Target, a DUF504 domain-containing protein from Nitrososphaerota (possibly a single domain of it): MARKGRLEEIFSKALYADDAALYSVSYRDFENIVEVSLPEFVSLSENLQVIPQNRIVLVKKGNQILYRKHGY

Starting nanobody: QVQLQESGGGLVQPGGSLRLSCAASGFTFRIISMRWYRQAPGEEREFVAFIVIKIGKTNYADSVKGRFTISRDNGKNTLYLQMNSLKPEDTAVYFCVANNFSFGYSWGQGTQVTVSS

Folding the sequences together gives this model.
Amino acid sequence: MARKGRLEEIFSKALYADDAALYSVSYRDFENIVEVSLPEFVSLSENLQVIPQNRIVLVKKGNQILYRKHGY
Amino acid sequence: QVQLQESGGGLVQPGGSLRLSCAASGFTFRIISMRWYRQAPGEEREFVAFIVIKIGKTNYADSVKGRFTISRDNGKNTLYLQMNSLKPEDTAVYFCVANNFSFGYSWGQGTQVTVSS
Repeated sequence: MARKGRLEEIFSKALYADDAALYSVSYRDFENIVEVSLPEFVSLSENLQVIPQNRIVLVKKGNQILYRKHGY
Repeated sequence: QVQLQESGGGLVQPGGSLRLSCAASGFTFRIISMRWYRQAPGEEREFVAFIVIKIGKTNYADSVKGRFTISRDNGKNTLYLQMNSLKPEDTAVYFCVANNFSFGYSWGQGTQVTVSS
């Protein structure tokens, strides 16, 4: 199971086949865990390019966990 | 590639206020977040306040919540820390730090804040 491929699949579905606003992304910025909506994450990461995927620790749809970084 | 210069420190009595500024220059368009740290003599650096530049989301250390406010200007090149109700334990060198995940962390040289009766 390829973990990097899983995030790409989740984001593709959320952005193109579902309501992206129902998704949240949590990412690590030094000592802070920052939780934002998926549309906010796309905006601040310049379409997923400037925040490395290895900083993402959690992706949810509502209360459903879709991705959790190993060890998080 | 990002240069940071803090200013606004000084000597103030307990209960007083100061406003710190941090001017960013260089490749500032890639700054994702900024924060303030402080360090008192003989102690480790302590997180104070954090902001995600583009969206304005903030976080604060418990010791400063309700007294300190982090903000940035409309151009997003200047970071501020408004410090109210200052206490002697706030005495420290305050550092401005910028994060660009591609280029890492950039640190300012620090500005001294001294709160003394």

The site spanned the target's strand-and-loop stretch from Y27 to V36, helical residues E40, S43, L44 and R55, and loop residues E46, V50 and I51. Numbering runs sequentially along each chain, with no antibody scheme. All structures and outcomes here were computed, and none was measured. Each mutant was built on and compared with the template, the best design up to that point.

Think of I32V, in CDR1, as a neutral change for predicted binding. The isoleucine had only grazed target L44, V50 and I51, while the smaller valine rested against V50 and I51. That modest adjustment made no clear difference, and the starting design remained the template.

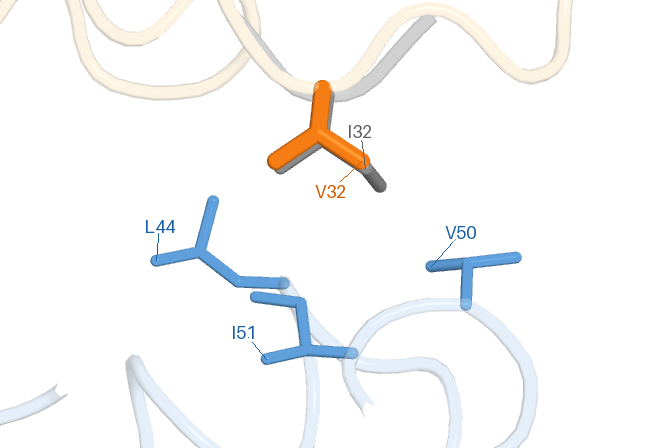
I32V near target L44, V50 and I51, with the old side chain gray, the new one orange and target residues blue. The close-ups each come from a single predicted structure, whose polar contacts are dashed; some don't hold up in repeat predictions, and the text doesn't count them.

Engineered into the template, S33F in CDR1 greatly loosened predicted binding. The serine had hydrogen-bonded to target D29, and the mutant could not be placed on the target with confidence. Phenylalanine cannot make that side-chain bond and was probably too bulky for the space. Serine stayed.

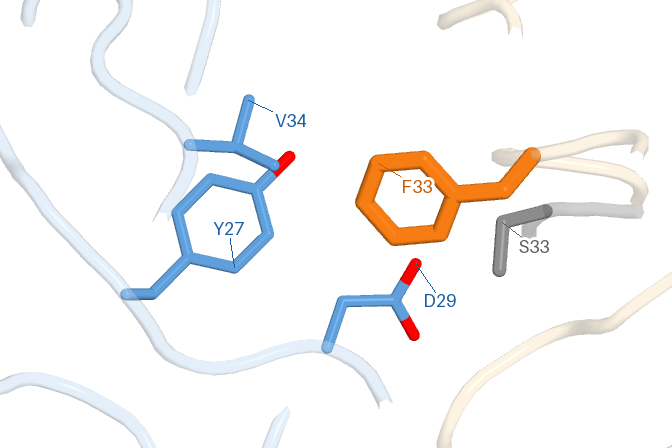
S33F with target Y27, D29 and V34.

The short version for K57Y, in CDR2: likely worse binding. The lysine had hydrogen-bonded to the backbone of target E35, whereas the tyrosine lay against target V34. A flexible, positive side chain may suit the edge of this acidic strand better than a rigid ring. The change was dropped.

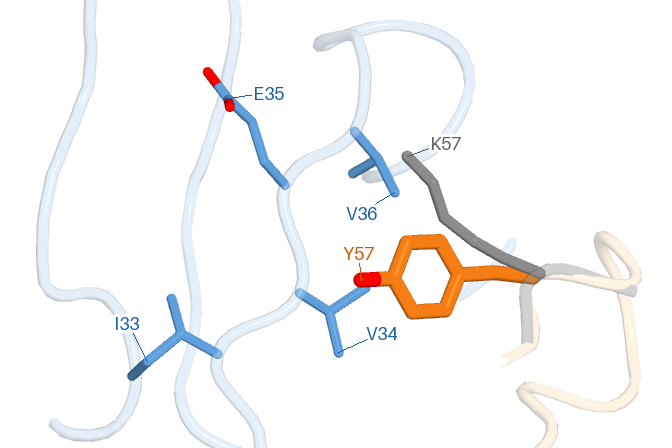
K57Y beside target I33, V34, E35 and V36.

Think of Y105I, in CDR3, as an upgrade to predicted binding. Both residues packed against target F30, but their surroundings differed. Binder W107 now reached F30 too, and binder R35 gained hydrogen bonds to target N32 and the D29 backbone while giving up its salt bridge to E31. Binder F47 and V52 lost contact with target E31 and V34, respectively. A smaller aliphatic side chain may have let the nanobody settle more closely around F30. This mutant became the template.

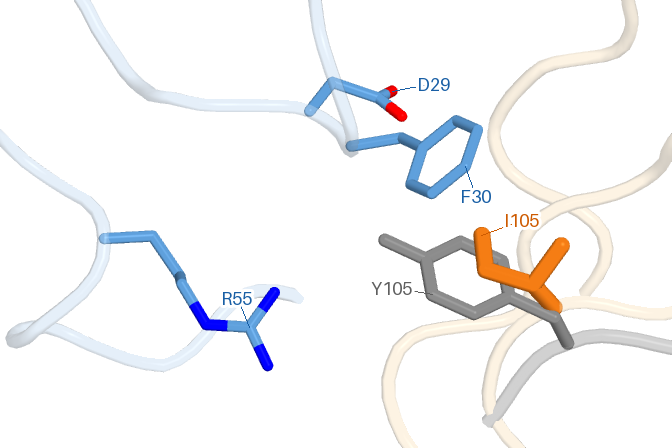
Y105I with target D29, F30 and R55.

Engineered into the template, K54Y in CDR2 sharply weakened predicted binding. The lysine had hydrogen-bonded to both the side chain and backbone of target S43 and packed against L44. Tyrosine merely brushed target L44 and N47, and a new contact between binder F101 and target V50 did not compensate. The ring apparently could not replace lysine's reach and polar tip at this helix, so K54 was kept.

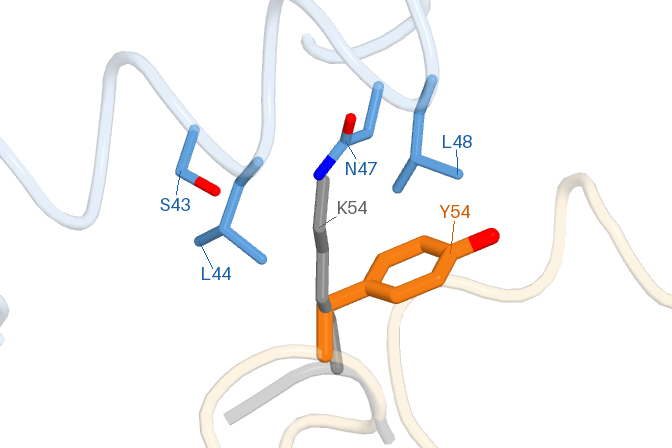
K54Y with target S43, L44, N47 and L48.

The short version for R35I, in CDR1: likely worse binding. The arginine had formed a salt bridge with target D29, hydrogen-bonded to its backbone and to N32, and leaned on F30. Isoleucine kept only the F30 contact, and binder Y37 and W107 came away from that ring. Despite some gains in CDR2, leaving D29 without a polar partner here was probably costly. The template stood.

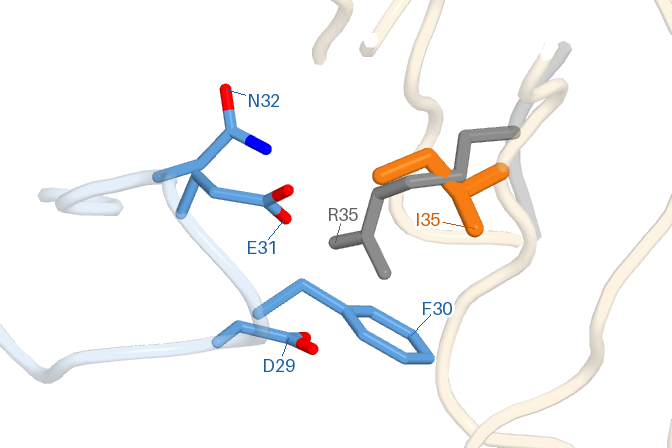
R35I facing target D29, F30, E31 and N32.

Think of F50L, in CDR2, as neutral for predicted binding. Leucine retained phenylalanine's packing on target N32 and V34 but no longer reached D29. Meanwhile, binder R35, F47 and I55 picked up packing on target D29, N32 and V36, respectively. An aromatic ring seemed unnecessary here, but the change was not adopted on its own.

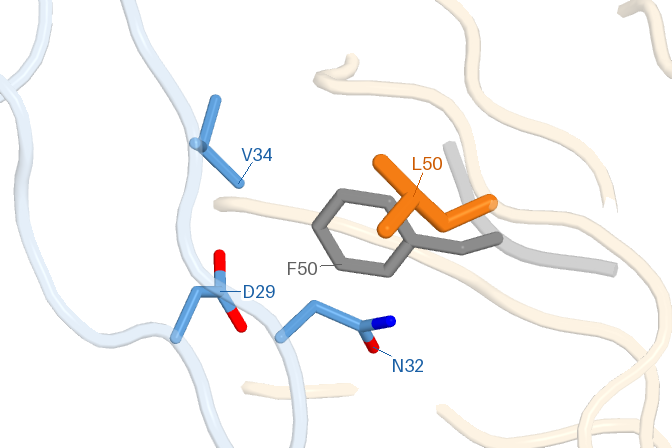
F50L against target D29, N32 and V34.

Engineered into the template, K57F loosened predicted binding severely. In this template the lysine lay along target V34, and the mutant yielded no reliable binding arrangement. Together with K57Y, this suggested that the position disfavors rings, perhaps more so when they lack a polar group. Lysine was retained.

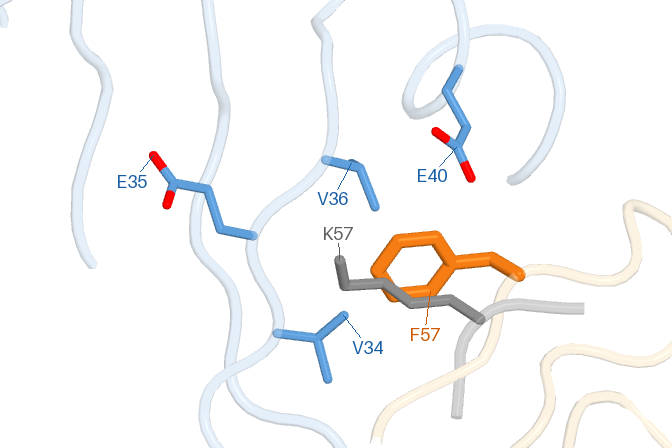
K57F near target V34, E35, V36 and E40.

The short version for R30L, in CDR1: likely no change in binding. The arginine had rested on target V50, while leucine found no lasting partner. Binder I32 also left V50, but binder K54 gained a salt bridge to target E46, which may have offset those losses. The template was unchanged.

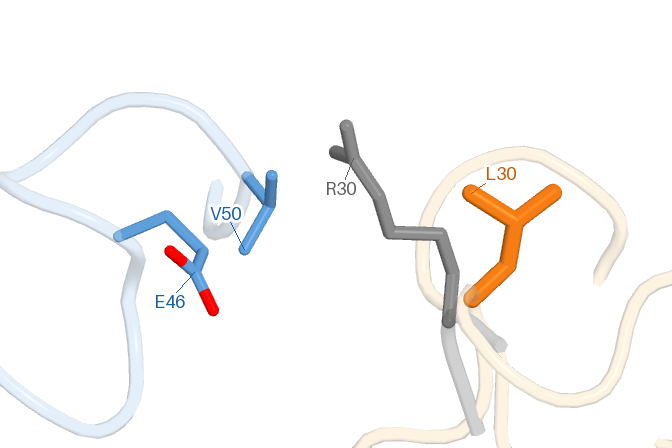
R30L with target E46 and V50.

Think of S33N as a large downgrade to predicted binding. Asparagine kept serine's hydrogen bond to target D29, packed against that residue and added a bond to target Y27. However, binder R35 lost its bonds to target N32 and the D29 backbone. The contacts alone did not explain so large a drop, though, as with S33F, extra bulk may have disturbed the fit around D29. Serine stayed again.

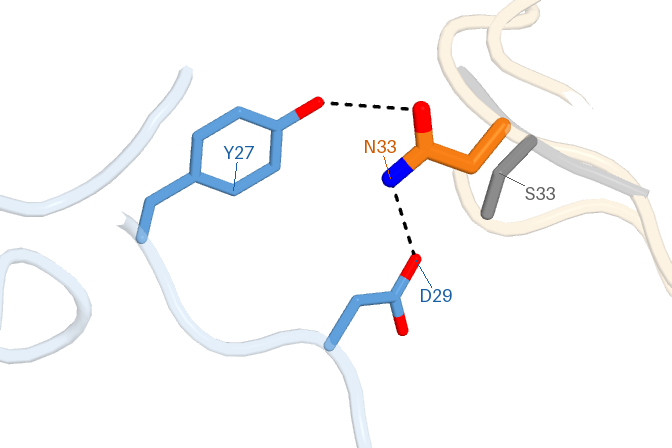
S33N next to target Y27 and D29.

Engineered into the template together, F50L and T58I in CDR2 and F101Y in CDR3 loosened predicted binding. L50 touched only target N32, and position 58 had no stable target contact before or after. F101 had nestled among target Y27, D29, I51, P52 and R55, whereas the tyrosine packed only on V50. F50L alone had been neutral, but the loss could not be assigned to any one change. The set was discarded.

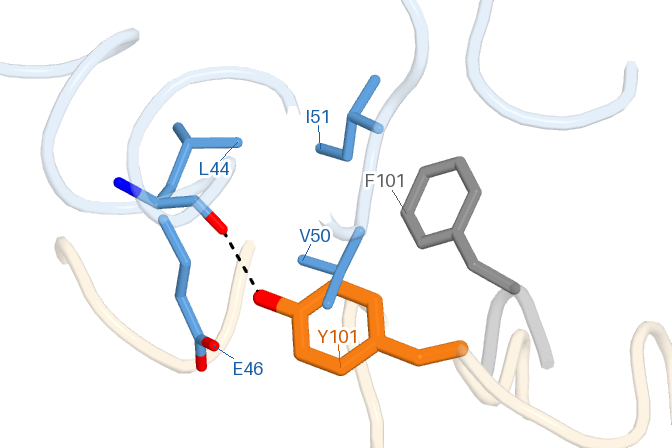
F101Y with target L44, E46, V50 and I51, with the old binder laid onto the new pose.

The short version for R35H, F50L and I105V combined: likely better binding. Histidine gave up arginine's salt bridge but still hydrogen-bonded to target D29 and packed against it, preserving a polar partnership that R35I had removed. L50 covered target N32 and V34, and V105 stayed on F30. Binder Y37 moved its hydrogen bond from target E31 to N32, while binder F47 and I55 gained packing on target N32 and V36. The smaller side chains may have fitted better together, though none could be credited alone. All three entered the template.

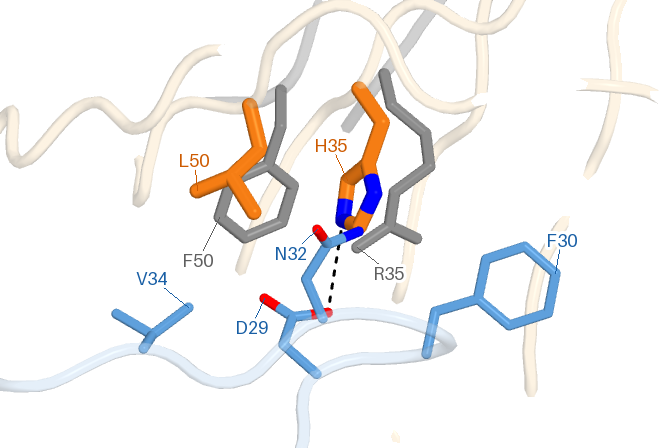
R35H and F50L with target D29, F30, N32 and V34.

Think of S33D with the CDR3 changes N100Y and F101V as a major downgrade to predicted binding. S33 had bonded to target D29, N100 had skimmed V50, and F101 had packed against Y27, D29, I51 and R55. The mutant had no dependable modelled position. An aspartate beside D29 could have been repelled, and valine offers less surface than phenylalanine, but the effects were not separated. None was carried forward.

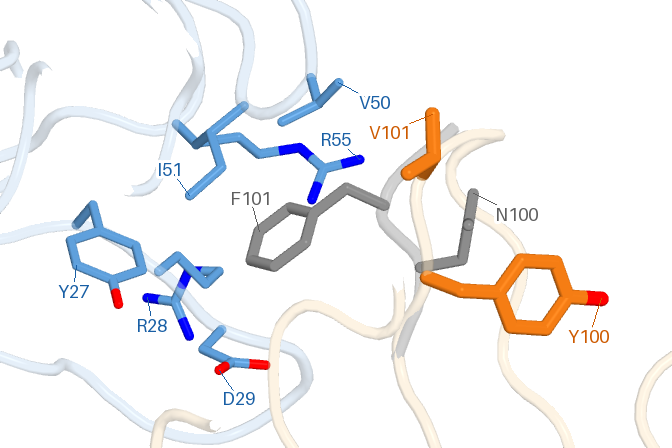
F101V and N100Y near target Y27, R28, D29, V50, I51 and R55, with the mutant laid onto the earlier design's pose.

Engineered into the template alone, F101Y preserved predicted binding. Tyrosine kept the packing on target I51 and R55, traded Y27 and D29 for P52, and hydrogen-bonded to the backbone of target R28. Either ring appeared acceptable in this setting, and the extra bond brought no clear benefit. Phenylalanine remained.

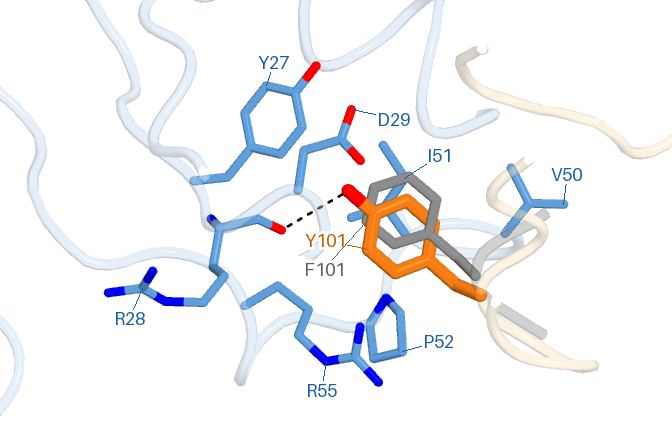
F101Y among target Y27, R28, D29, V50, I51, P52 and R55.

The short version for I32E: likely better binding. The isoleucine had packed on target V50, whereas glutamate formed a salt bridge with target R55, despite lying near the like-charged D29. Binder R30 also paired with target E46, and binder V52 and V97 gained packing on target L44 and F30. The new charge pairs plausibly outweighed the repulsion and the losses elsewhere, including binder K54's bond to the target S43 backbone. This mutant became the template.

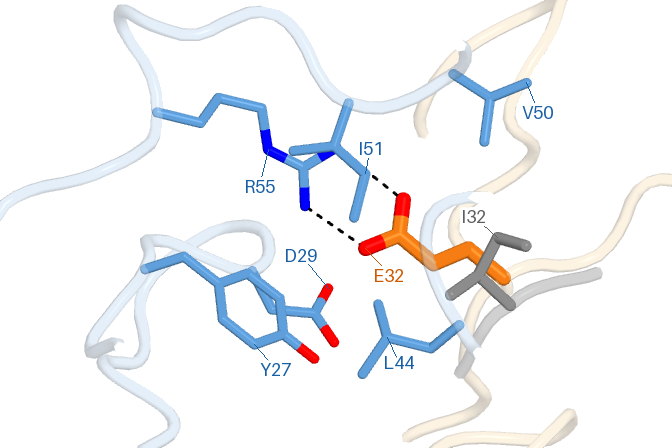
I32E with target Y27, D29, L44, V50, I51 and R55.

Think of R30K, I55Y in CDR2 and F101Y together as a steep downgrade to predicted binding. K30 lost arginine's salt bridge to target E46. I55 had packed against target V36, E40 and L44, while Y55 kept only E40 of these and packed on and bonded to S43. Y101 stayed on target V50 and I51 and added a bond to the L44 backbone. Since F101Y had been neutral on the previous template, the lost salt bridge or hydrophobic packing was a likelier cause, though neither was isolated. The template stood.

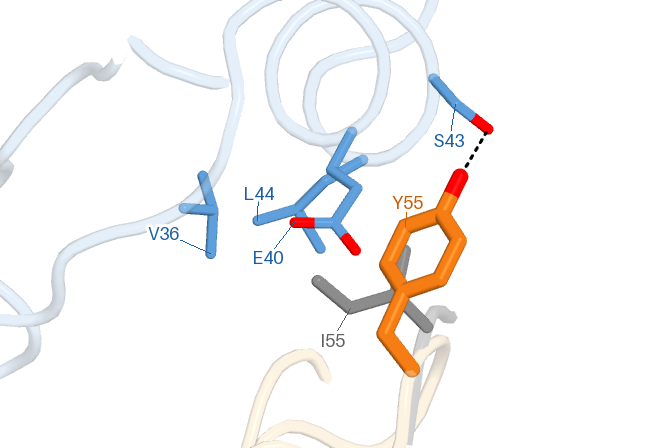
I55Y with target V36, E40, S43 and L44.

The best design overall was therefore the I32E mutant, which differed from the start by I32E, R35H, F50L and Y105V. Its predicted binding was far better than the starting nanobody's, and its interface was modelled with confidence.

Final nanobody: QVQLQESGGGLVQPGGSLRLSCAASGFTFRIESMHWYRQAPGEEREFVALIVIKIGKTNYADSVKGRFTISRDNGKNTLYLQMNSLKPEDTAVYFCVANNFSFGVSWGQGTQVTVSS

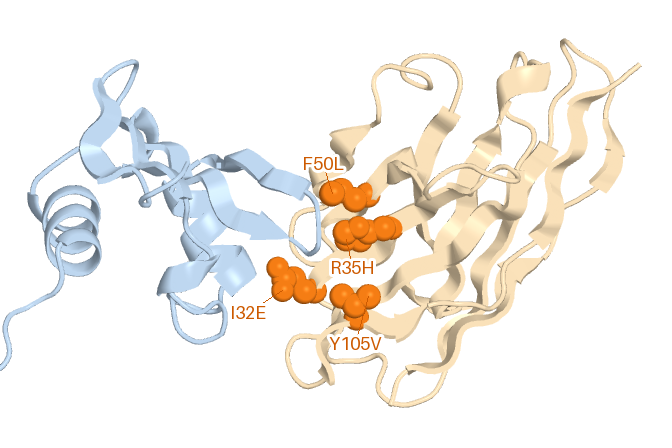
The whole final complex, with the target pale blue, the binder pale orange and side chains that differ from the start as orange spheres.

Overall, the predictions favored compact polar partners for target D29, supplied by binder S33, H35 and N99. They favored hydrophobic cover for target F30, with a smaller aliphatic residue at binder position 105 alongside Y37, V97 and W107. Binder L50 lay against target N32 and V34, V52 and I55 covered target L44, and an aromatic ring at position 101 met target V50 and I51. Complementary charges completed the modelled interface: binder E32 with target R55, binder R30 with target E46, and framework R45 with target E31.

The predictions argued against enlarging binder S33, putting a nonpolar residue such as isoleucine at position 35, or replacing K54 or K57 with aromatic rings. Combinations containing S33D or I55Y also fared poorly, though neither change was tried alone. Added hydrogen bonds did not by themselves improve predicted binding, and the fit of the neighboring residues appeared to matter as much.